# Nanobody substitutions against an arrestin-like domain

The target is an arrestin-like N-terminal domain-containing protein from a Planctomycetota bacterium.

Target sequence: MIPGITLTDGLTAFAPGDYLTGSISWSSSERPAWLELRLFWYTEGKGTQDIGVAIRERFTDPGHHGEKTFNLKAPSHPLSCSGRLVSIRWALELVSSDDQPVVKVDVVIAPGARETVLGHVE

Starting nanobody, numbered sequentially along the chain: QVQLVETGGGLVQPGGSLKLSCAASGSDFTRYSVGWYRQAPGKQRELVATMNDEGSWISEDSVKGRFTISRDNAKNTVYLQMNSLKPEDTAVYYCNAASLYSPGEDYWGQGTQVTVSS

Predicted starting complex, target first:
């Protein structure tokens, strides 16, 4: 499968409540039963990684190839941040029914579309 | 166990407008991405647009700017506003509810005919 995710104007940073807009594309010798676009977050750093899927959009019978437009509303939680020990990251992912995560695009969701860098921790 | 009923299809001239409605019953509507597929004669059924419970959507590129999907969770209804209709939009439009949590759990309406012709 040859996948693609393209964000409108190449934007990769968003405030809560903004819309992530763009297109997905795919080309495969096999026809997946469905495709699912995910907006998810994960932790990076010390300890066990936590992951949460905030938005799912699934459609059936996508065929061998195609292109679709998406519009996803940025969630309010959790916010992107870079901490000394643990960071919170967001990404878009296109997944097929054969359980292959086929492309991932990193994004930032934070107030003012700017990631918080934690300098002092209590 | 979701039952879907489409309304709003019909015959319209090129450049005209129609609004499709899909009313759901039988299950918690917010568990599904609900939207429309269309099938023209001799073609495979294809996604037109679908919207999840929070208003995020995916749409076919060729209807961009002309079709708008919307959703009213209180009425268990999804709408497709179709503007600037063209003869190539002629098809049977099917409502589909795809479970957000159980892959492969899909429900289909019986379809409503949209015909764009002079």
């Amino acid at each position: 499968m040859i996948p693609g995710i393209t964000l409108t104007d190449g934007l990769t940073a968003f405030a809560p409540g903004d819309y992530l807009t763009g297109s997905i594309s795919w080309s495969s010798s096999e026809r997946p039963a469905w495709l699912e676009l995910r907006l998810f977050w994960y932790t990076e750093g010390k300890g066990t990684q936590d992951i949460g899927v905030a938005i799912r959009e699934r459609f059936t019978d996508p065929g061998h190839h195609g292109e679709k437009t998406f519009n996803l509303k940025a969630p309010s939680h959790p916010l992107s941040c870079s901490g000394r020990l643990v960071s919170i990251r967001w990404a878009l992912e296109l997944v097929s029914s054969d359980d292959q995560p086929v492309v991932k695009v990193d994004v930032v969701i934070a107030p003012g579309a700017r990631e918080t860098v934690l300098g002092h921790v209590e | 166990q979701v039952q879907l009923v489409e309304t709003g299809g019909g015959l319209v001239q090129p450049g005209g407008s129609l609004k499709l409605s899909c009313a759901a019953s039988g299950s918690d509507f917010t568990r599904y991405s609900v939207g429309w597929y269309r099938q023209a004669p001799g073609k495979q059924r294809e996604l037109v647009a679908t919207m999840n419970d929070e208003g995020s959507w995916i749409s076919e590129d060729s209807v961009k700017g002309r079709f708008t999907i919307s959703r009213d969770n209180a009425k268990n209804t999804v709408y497709l506003q179709m503007n600037s209709l063209k003869p190539e939009d002629t098809a049977v439009y099917y409502c589909n509810a795809a479970s957000l949590y159980s892959p492969g759990e899909d429900y289909w309406g019986q379809g409503t005919q949209v015909t764009v012709s002079s």

Every structure and binding effect described here is a computed prediction, and none has been measured.

## M51V

Is M51V likely to harm binding? No, it is predicted to be about neutral relative to the starting design, which serves as the reference. The binder's M51, in CDR2, only grazes the target's E57, and valine does the same. Methionine's longer side chain seems to add little to the interface. The reference keeps M51.

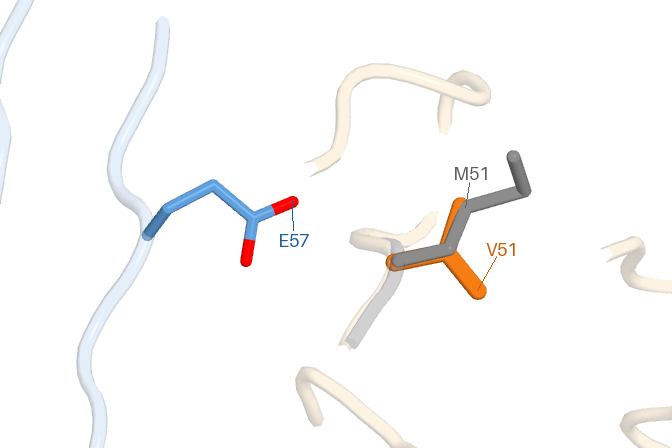
M51V beside the target's E57, with the old side chain in gray, the new one in orange and target residues in blue. These views use one predicted model apiece and draw its polar contacts as dashes; the discussion ignores those that don't recur across predictions.

## G104D

How does G104D rate as a change to binding? Harmful, most likely, and it is not kept. In the binder's CDR3, glycine and aspartate alike just brush the target's W34. The candidate even adds a backbone hydrogen bond between the binder's L100 and the target's R56, so the contacts do not explain the decline.

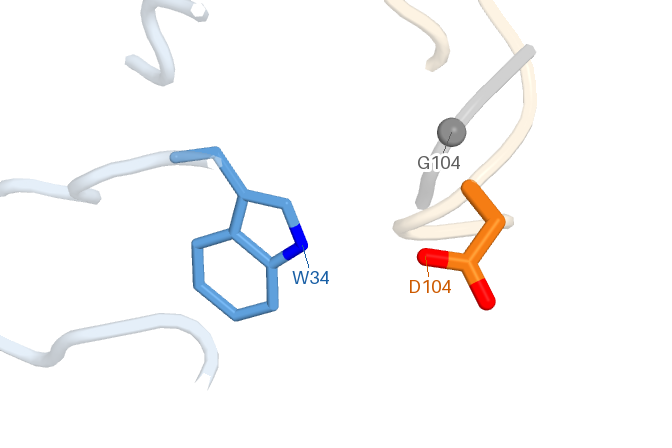
G104D with the target's W34.

## S33Y

Does S33Y damage binding to the target? It does; predicted binding suffers badly, and S33 stays. This CDR1 serine hydrogen-bonds to the target's E57. Tyrosine instead lies against R56 and E57 and bonds to the backbone of R56.

New contacts appear elsewhere, but the binder's L47, S99 and P103 lose their contacts with the target's K68, R58 and W34, respectively. The ring probably needs more room than the site offers and unsettles the surrounding fit.

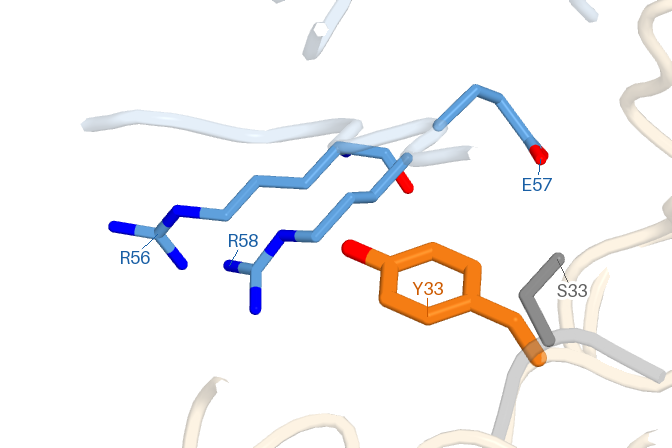
S33Y with the target's R56, E57 and R58.

## I58N

Is I58N likely to strengthen binding? No, it is predicted to weaken it greatly, and the candidate is dropped. The binder's I58, in CDR2, nestles among the target's L37, E57, F59 and K68. With asparagine there, no reliable bound arrangement emerges. Leucine, phenylalanine and the carbon stems of the charged residues offer a greasy surface, which plausibly suits isoleucine much better than a polar amide.

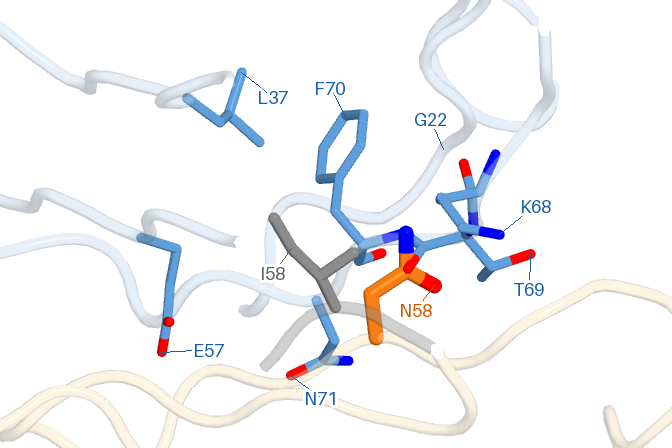
I58N laid onto the reference's pose, with target residues including L37, E57, K68 and F70.

## M51R

Suppose M51R is swapped in: would that be an upgrade for binding? No, it is predicted to be a large downgrade, so methionine remains. Like methionine and valine, arginine makes only glancing contact with the target's E57, and no salt bridge forms despite the opposite charges.

The contacts leave the loss unexplained. This position often faces a nanobody's core, so one possibility is that it accepts hydrophobic side chains but not a buried charge.

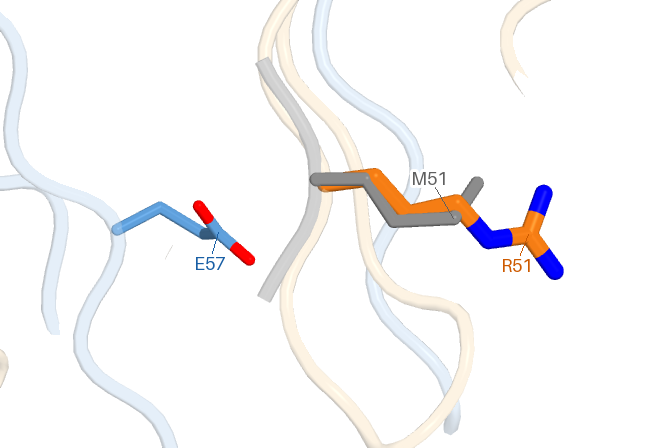
M51R with the target's E57.

## S56R

Is S56R likely to harm binding? Yes, the predicted harm is severe, and the reference is unchanged. The binder's S56, in CDR2, rests against the target's L72 and hydrogen-bonds to the backbone of K73. The arginine candidate cannot be placed on the target with confidence. A serine that reaches the target's backbone sits close in, where a long, charged side chain may not fit.

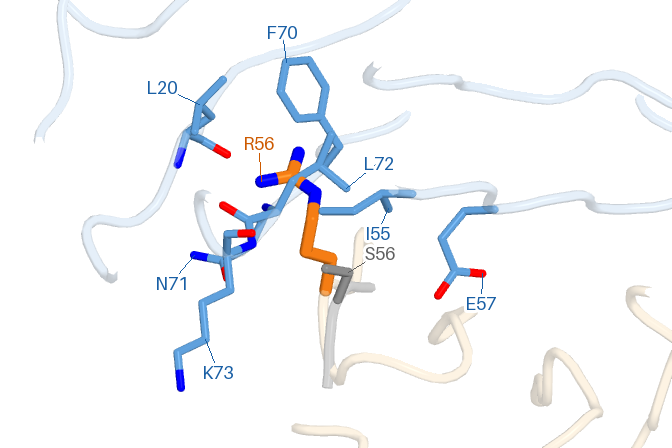
S56R laid onto the reference's pose, with target residues including I55, E57, L72 and K73.

## S56E

How does S56E rate as a change to binding? Very harmful, most likely, and it too is discarded. The serine's contacts with the target's L72 and K73 give way to an uncertain pose. Glutamate might seem a good partner for K73, but the original bond is to that lysine's backbone. Since both charges fare poorly, the sign of the charge is unlikely to be the main problem.

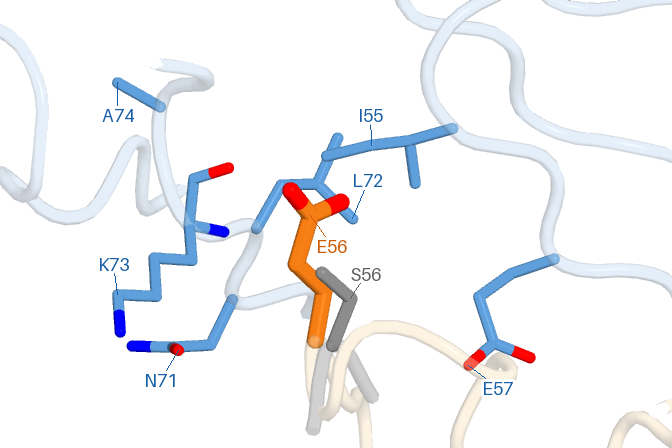
S56E laid onto the reference's pose, with target residues including I55, E57, L72 and K73.

## P103E

Does P103E damage binding to the target? It doesn't; predicted binding is about the same. The binder's P103, in CDR3, leans on the target's W34 and R58, whereas glutamate only skims R58. The backbone hydrogen bond from the binder's S99 to R58 also disappears. These contacts appear dispensable, or their loss may be offset by placing an acid near arginine. With no clear gain, P103 stays.

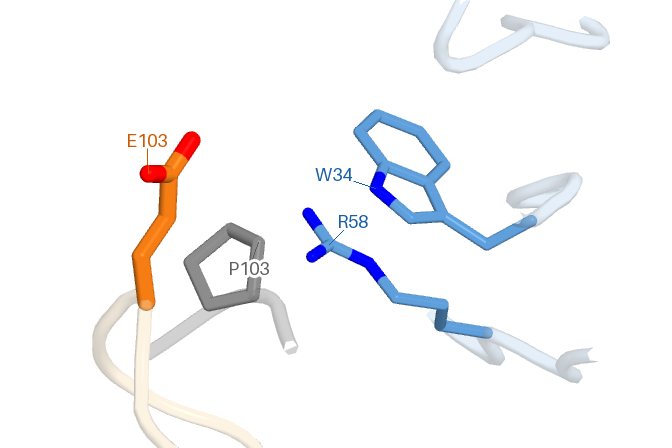
P103E with the target's W34 and R58.

## S56D

Is S56D likely to strengthen binding? No, a steep predicted loss rules it out. Aspartate is shorter than glutamate, yet it also yields no dependable complex to replace the serine's fit against the target's L72 and K73. The site seems to need a small, uncharged hydrogen-bonding group. All three replacements are both larger than serine and charged, so size and charge cannot be separated as causes.

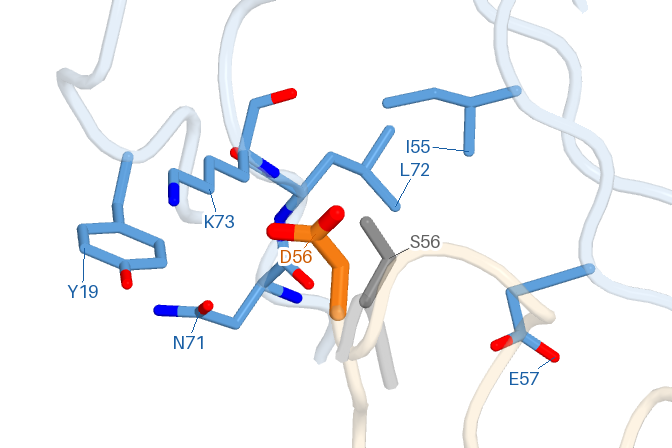
S56D laid onto the reference's pose, with target residues including I55, E57, L72 and K73.

## A98I

Suppose A98I is swapped in: would that be an upgrade for binding? Yes, it is a predicted upgrade, and this candidate becomes the reference. The binder's A98, in CDR3, hardly reaches the target's R58, while isoleucine settles against it.

An arginine has a hydrocarbon stem as well as a charged tip, so a larger nonpolar side chain can make a good neighbor. The added packing probably outweighs the lost contact between the binder's P103 and the target's W34.

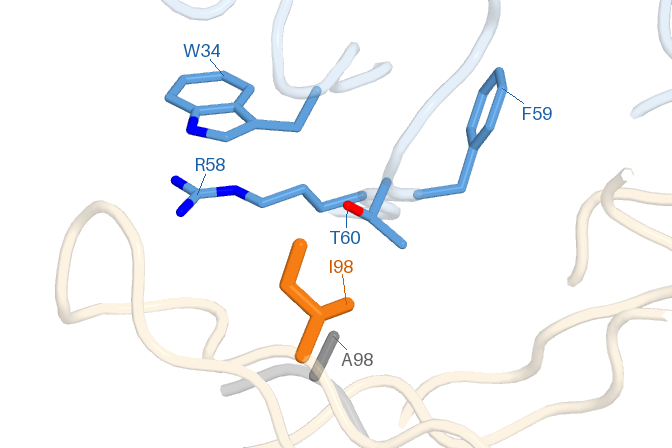
A98I with the target's W34, R58, F59 and T60.

## N52Y

Is N52Y likely to harm binding? Yes, it is predicted to be far worse than the A98I reference and is rejected. The binder's N52, in CDR2, hydrogen-bonds to the backbone of the target's R56. It also lies against the target's E57 and shares a backbone hydrogen bond with it. Tyrosine leaves no trustworthy pose. As at binder position 33, an aromatic ring seems too bulky for a close polar fit along this target strand.

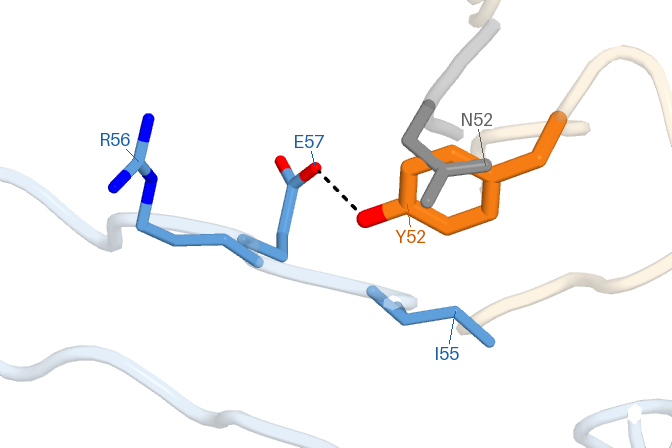
N52Y with the target's I55, R56 and E57.

## G104S

How does G104S rate as a change to binding? Neutral, most likely, so it is not adopted. In the A98I reference, the binder's G104 has no persistent contact with the target, and serine makes none either.

Elsewhere, the binder's S33 gains a hydrogen bond to the target's R58 backbone, and the binder's T50 and M51 engage the target's E57. The binder's N52 stops packing against E57, and its R45 loses a salt bridge to the target's D61. These shifts appear to balance out.

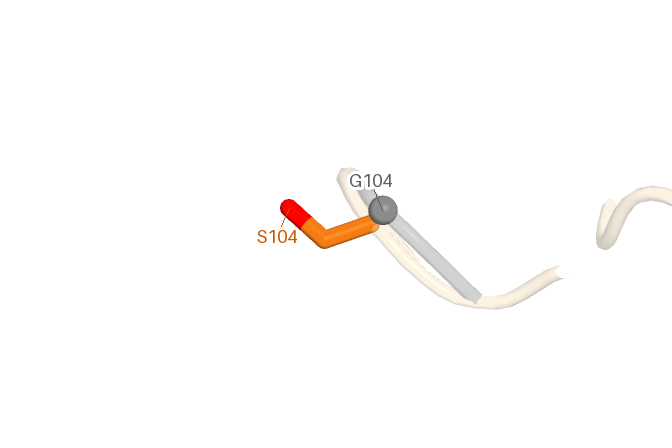
G104S, with no target residue near enough to be drawn.

## S99W

Does S99W damage binding to the target? It does; predicted binding suffers, and serine is retained. In the reference, the binder's S99 in CDR3 lightly touches the target's R58. Tryptophan finds no lasting partner on the target, and the binder's W108 loses its contact with the target's T60. The large ring may disturb the loop while offering no packing in return.

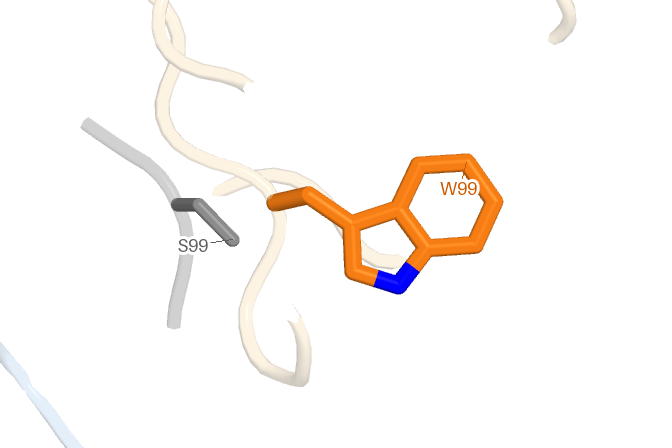
S99W, with no target residue near enough to be drawn.

## S33R

Is S33R likely to strengthen binding? No, it is expected to weaken it sharply, and the reference stands. Arginine could in principle turn the serine's hydrogen bond to the target's E57 into a salt bridge, but no convincing bound pose results. Together with S33Y, this suggests that the position has room only for a small side chain. The target's flanking R56 and R58 may also disfavor another positive charge.

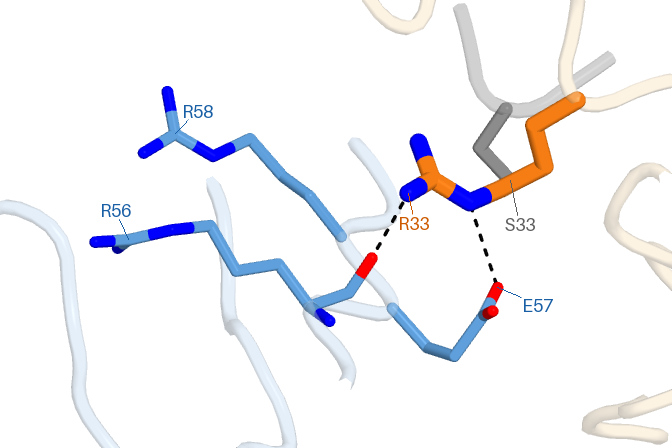
S33R with the target's R56, E57 and R58.

## S59G

Suppose S59G is swapped in: would that be an upgrade for binding? No, it is predicted to be more of a wash, and S59 stays. This CDR2 residue pairs backbone to backbone with the target's T69. Glycine preserves that hydrogen bond, which probably explains why the side chain can go.

Nearby, the binder's L47 gains a backbone hydrogen bond to the target's K68. The binder's D61 loses its contacts with K68 and the T69 backbone, but also escapes the like charge of the target's E67.

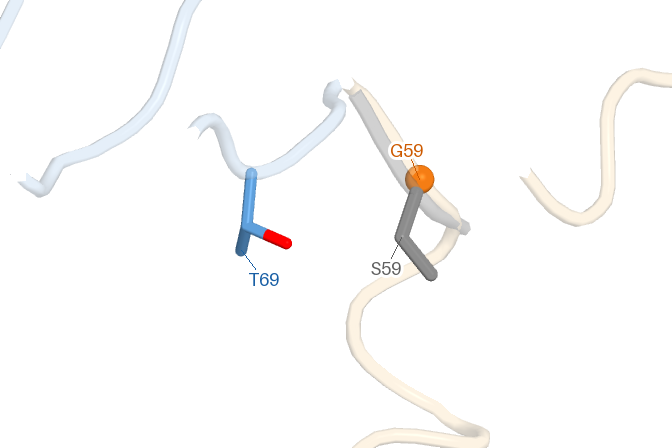
S59G with the target's T69.

## G104E

Is G104E likely to harm binding? No, it is predicted to be beneficial, and A98I/G104E becomes the reference. Where glycine has no lasting contact, glutamate just reaches the target's R58, and the binder's P103 now rests against that arginine too. The binder's L100 and W108 lose their packing with the target's R56 and T60, respectively.

Glutamate's charge and reach may suit R58, though the contact is slight and no salt bridge is seen. Charge alone is an insufficient explanation, since aspartate fares worse than glycine. That comparison lacks A98I, however, so either side-chain length or the background could account for the difference.

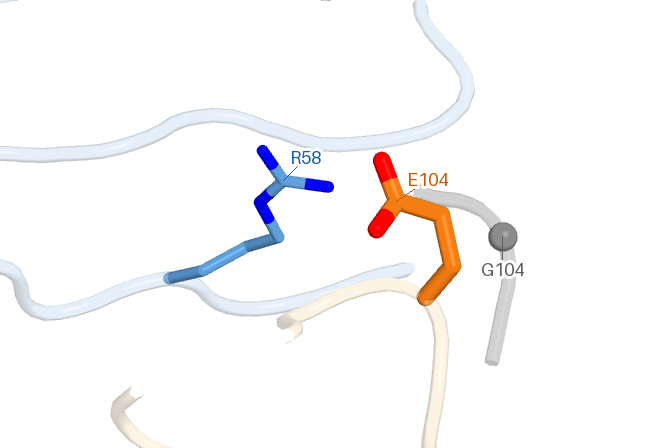
G104E with the target's R58.

## D106E

How does D106E rate as a change to binding? Neutral, most likely, and the reference keeps D106. This CDR3 aspartate has no regular contact with the target, while the longer glutamate hydrogen-bonds to the target's T60. The binder's Q44 also gains a hydrogen bond to the target's R31, but its N52 loses the backbone bond to the target's E57. The new bonds may simply compensate for that loss.

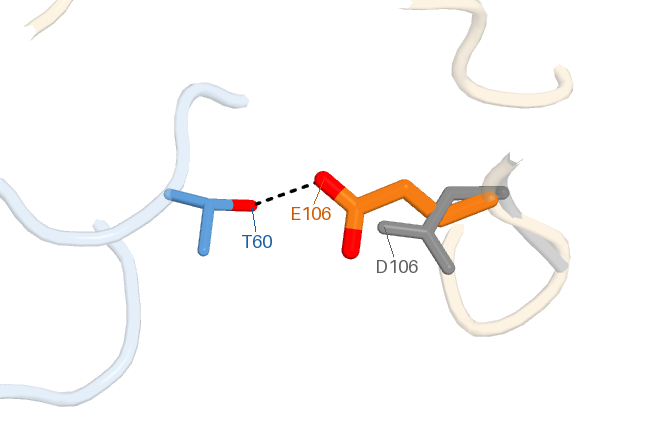
D106E with the target's T60.

## The resulting design and what the target favors

The best design overall carries A98I/G104E. It is predicted to bind far better than the starting nanobody, with a confidently modelled interface.

Final sequence: QVQLVETGGGLVQPGGSLKLSCAASGSDFTRYSVGWYRQAPGKQRELVATMNDEGSWISEDSVKGRFTISRDNAKNTVYLQMNSLKPEDTAVYYCNAISLYSPEEDYWGQGTQVTVSS

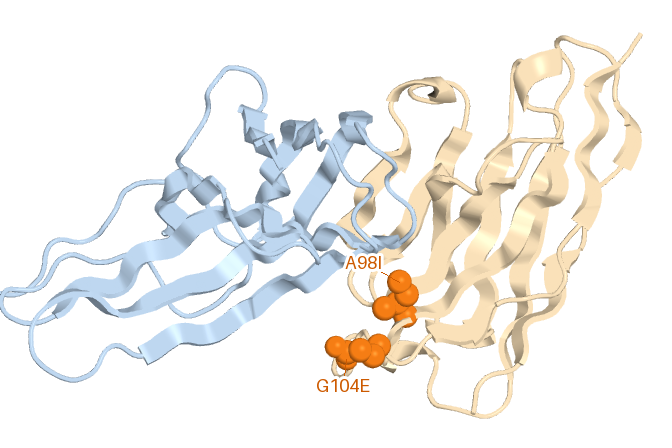
The whole final complex, with the target in pale blue, the binder in pale orange and the substituted side chains as orange spheres.

The predictions favor a binder that fits closely along the target's strands around E57 and K68 to K73. CDR2 carries much of this interface. The binder's W57 and S59 pair with the backbones of the target's N71 and T69, and W57 also covers T69, F70 and N71. The binder's position 58 is best served by a hydrophobic side chain, with isoleucine against the target's L37 and F59.

The framework contributes too, although these positions are untested. The binder's Y37 bonds to the target's T60 backbone, its L47 lies against the target's F59 and K68, and its D61 bonds to the target's T69. The binder's R45 and E60 form salt bridges with the target's D61 and K68, respectively.

Small, uncharged polar residues are favored at binder positions 33, 52 and 56: S33 and N52 bond to the target's E57, and S56 to the K73 backbone. The predicted gains lie in CDR3 beside the target's R58, with nonpolar bulk at binder position 98 and, in that background, glutamate at 104.

The predictions argue against bulky residues at binder positions 33, 52 and 99, charged residues at 56, a polar amide at 58, arginine at 51 and, at least without A98I, aspartate at 104. An opposite charge nearby or an extra hydrogen bond is not enough to improve predicted binding; the side chain apparently also has to fit the space available.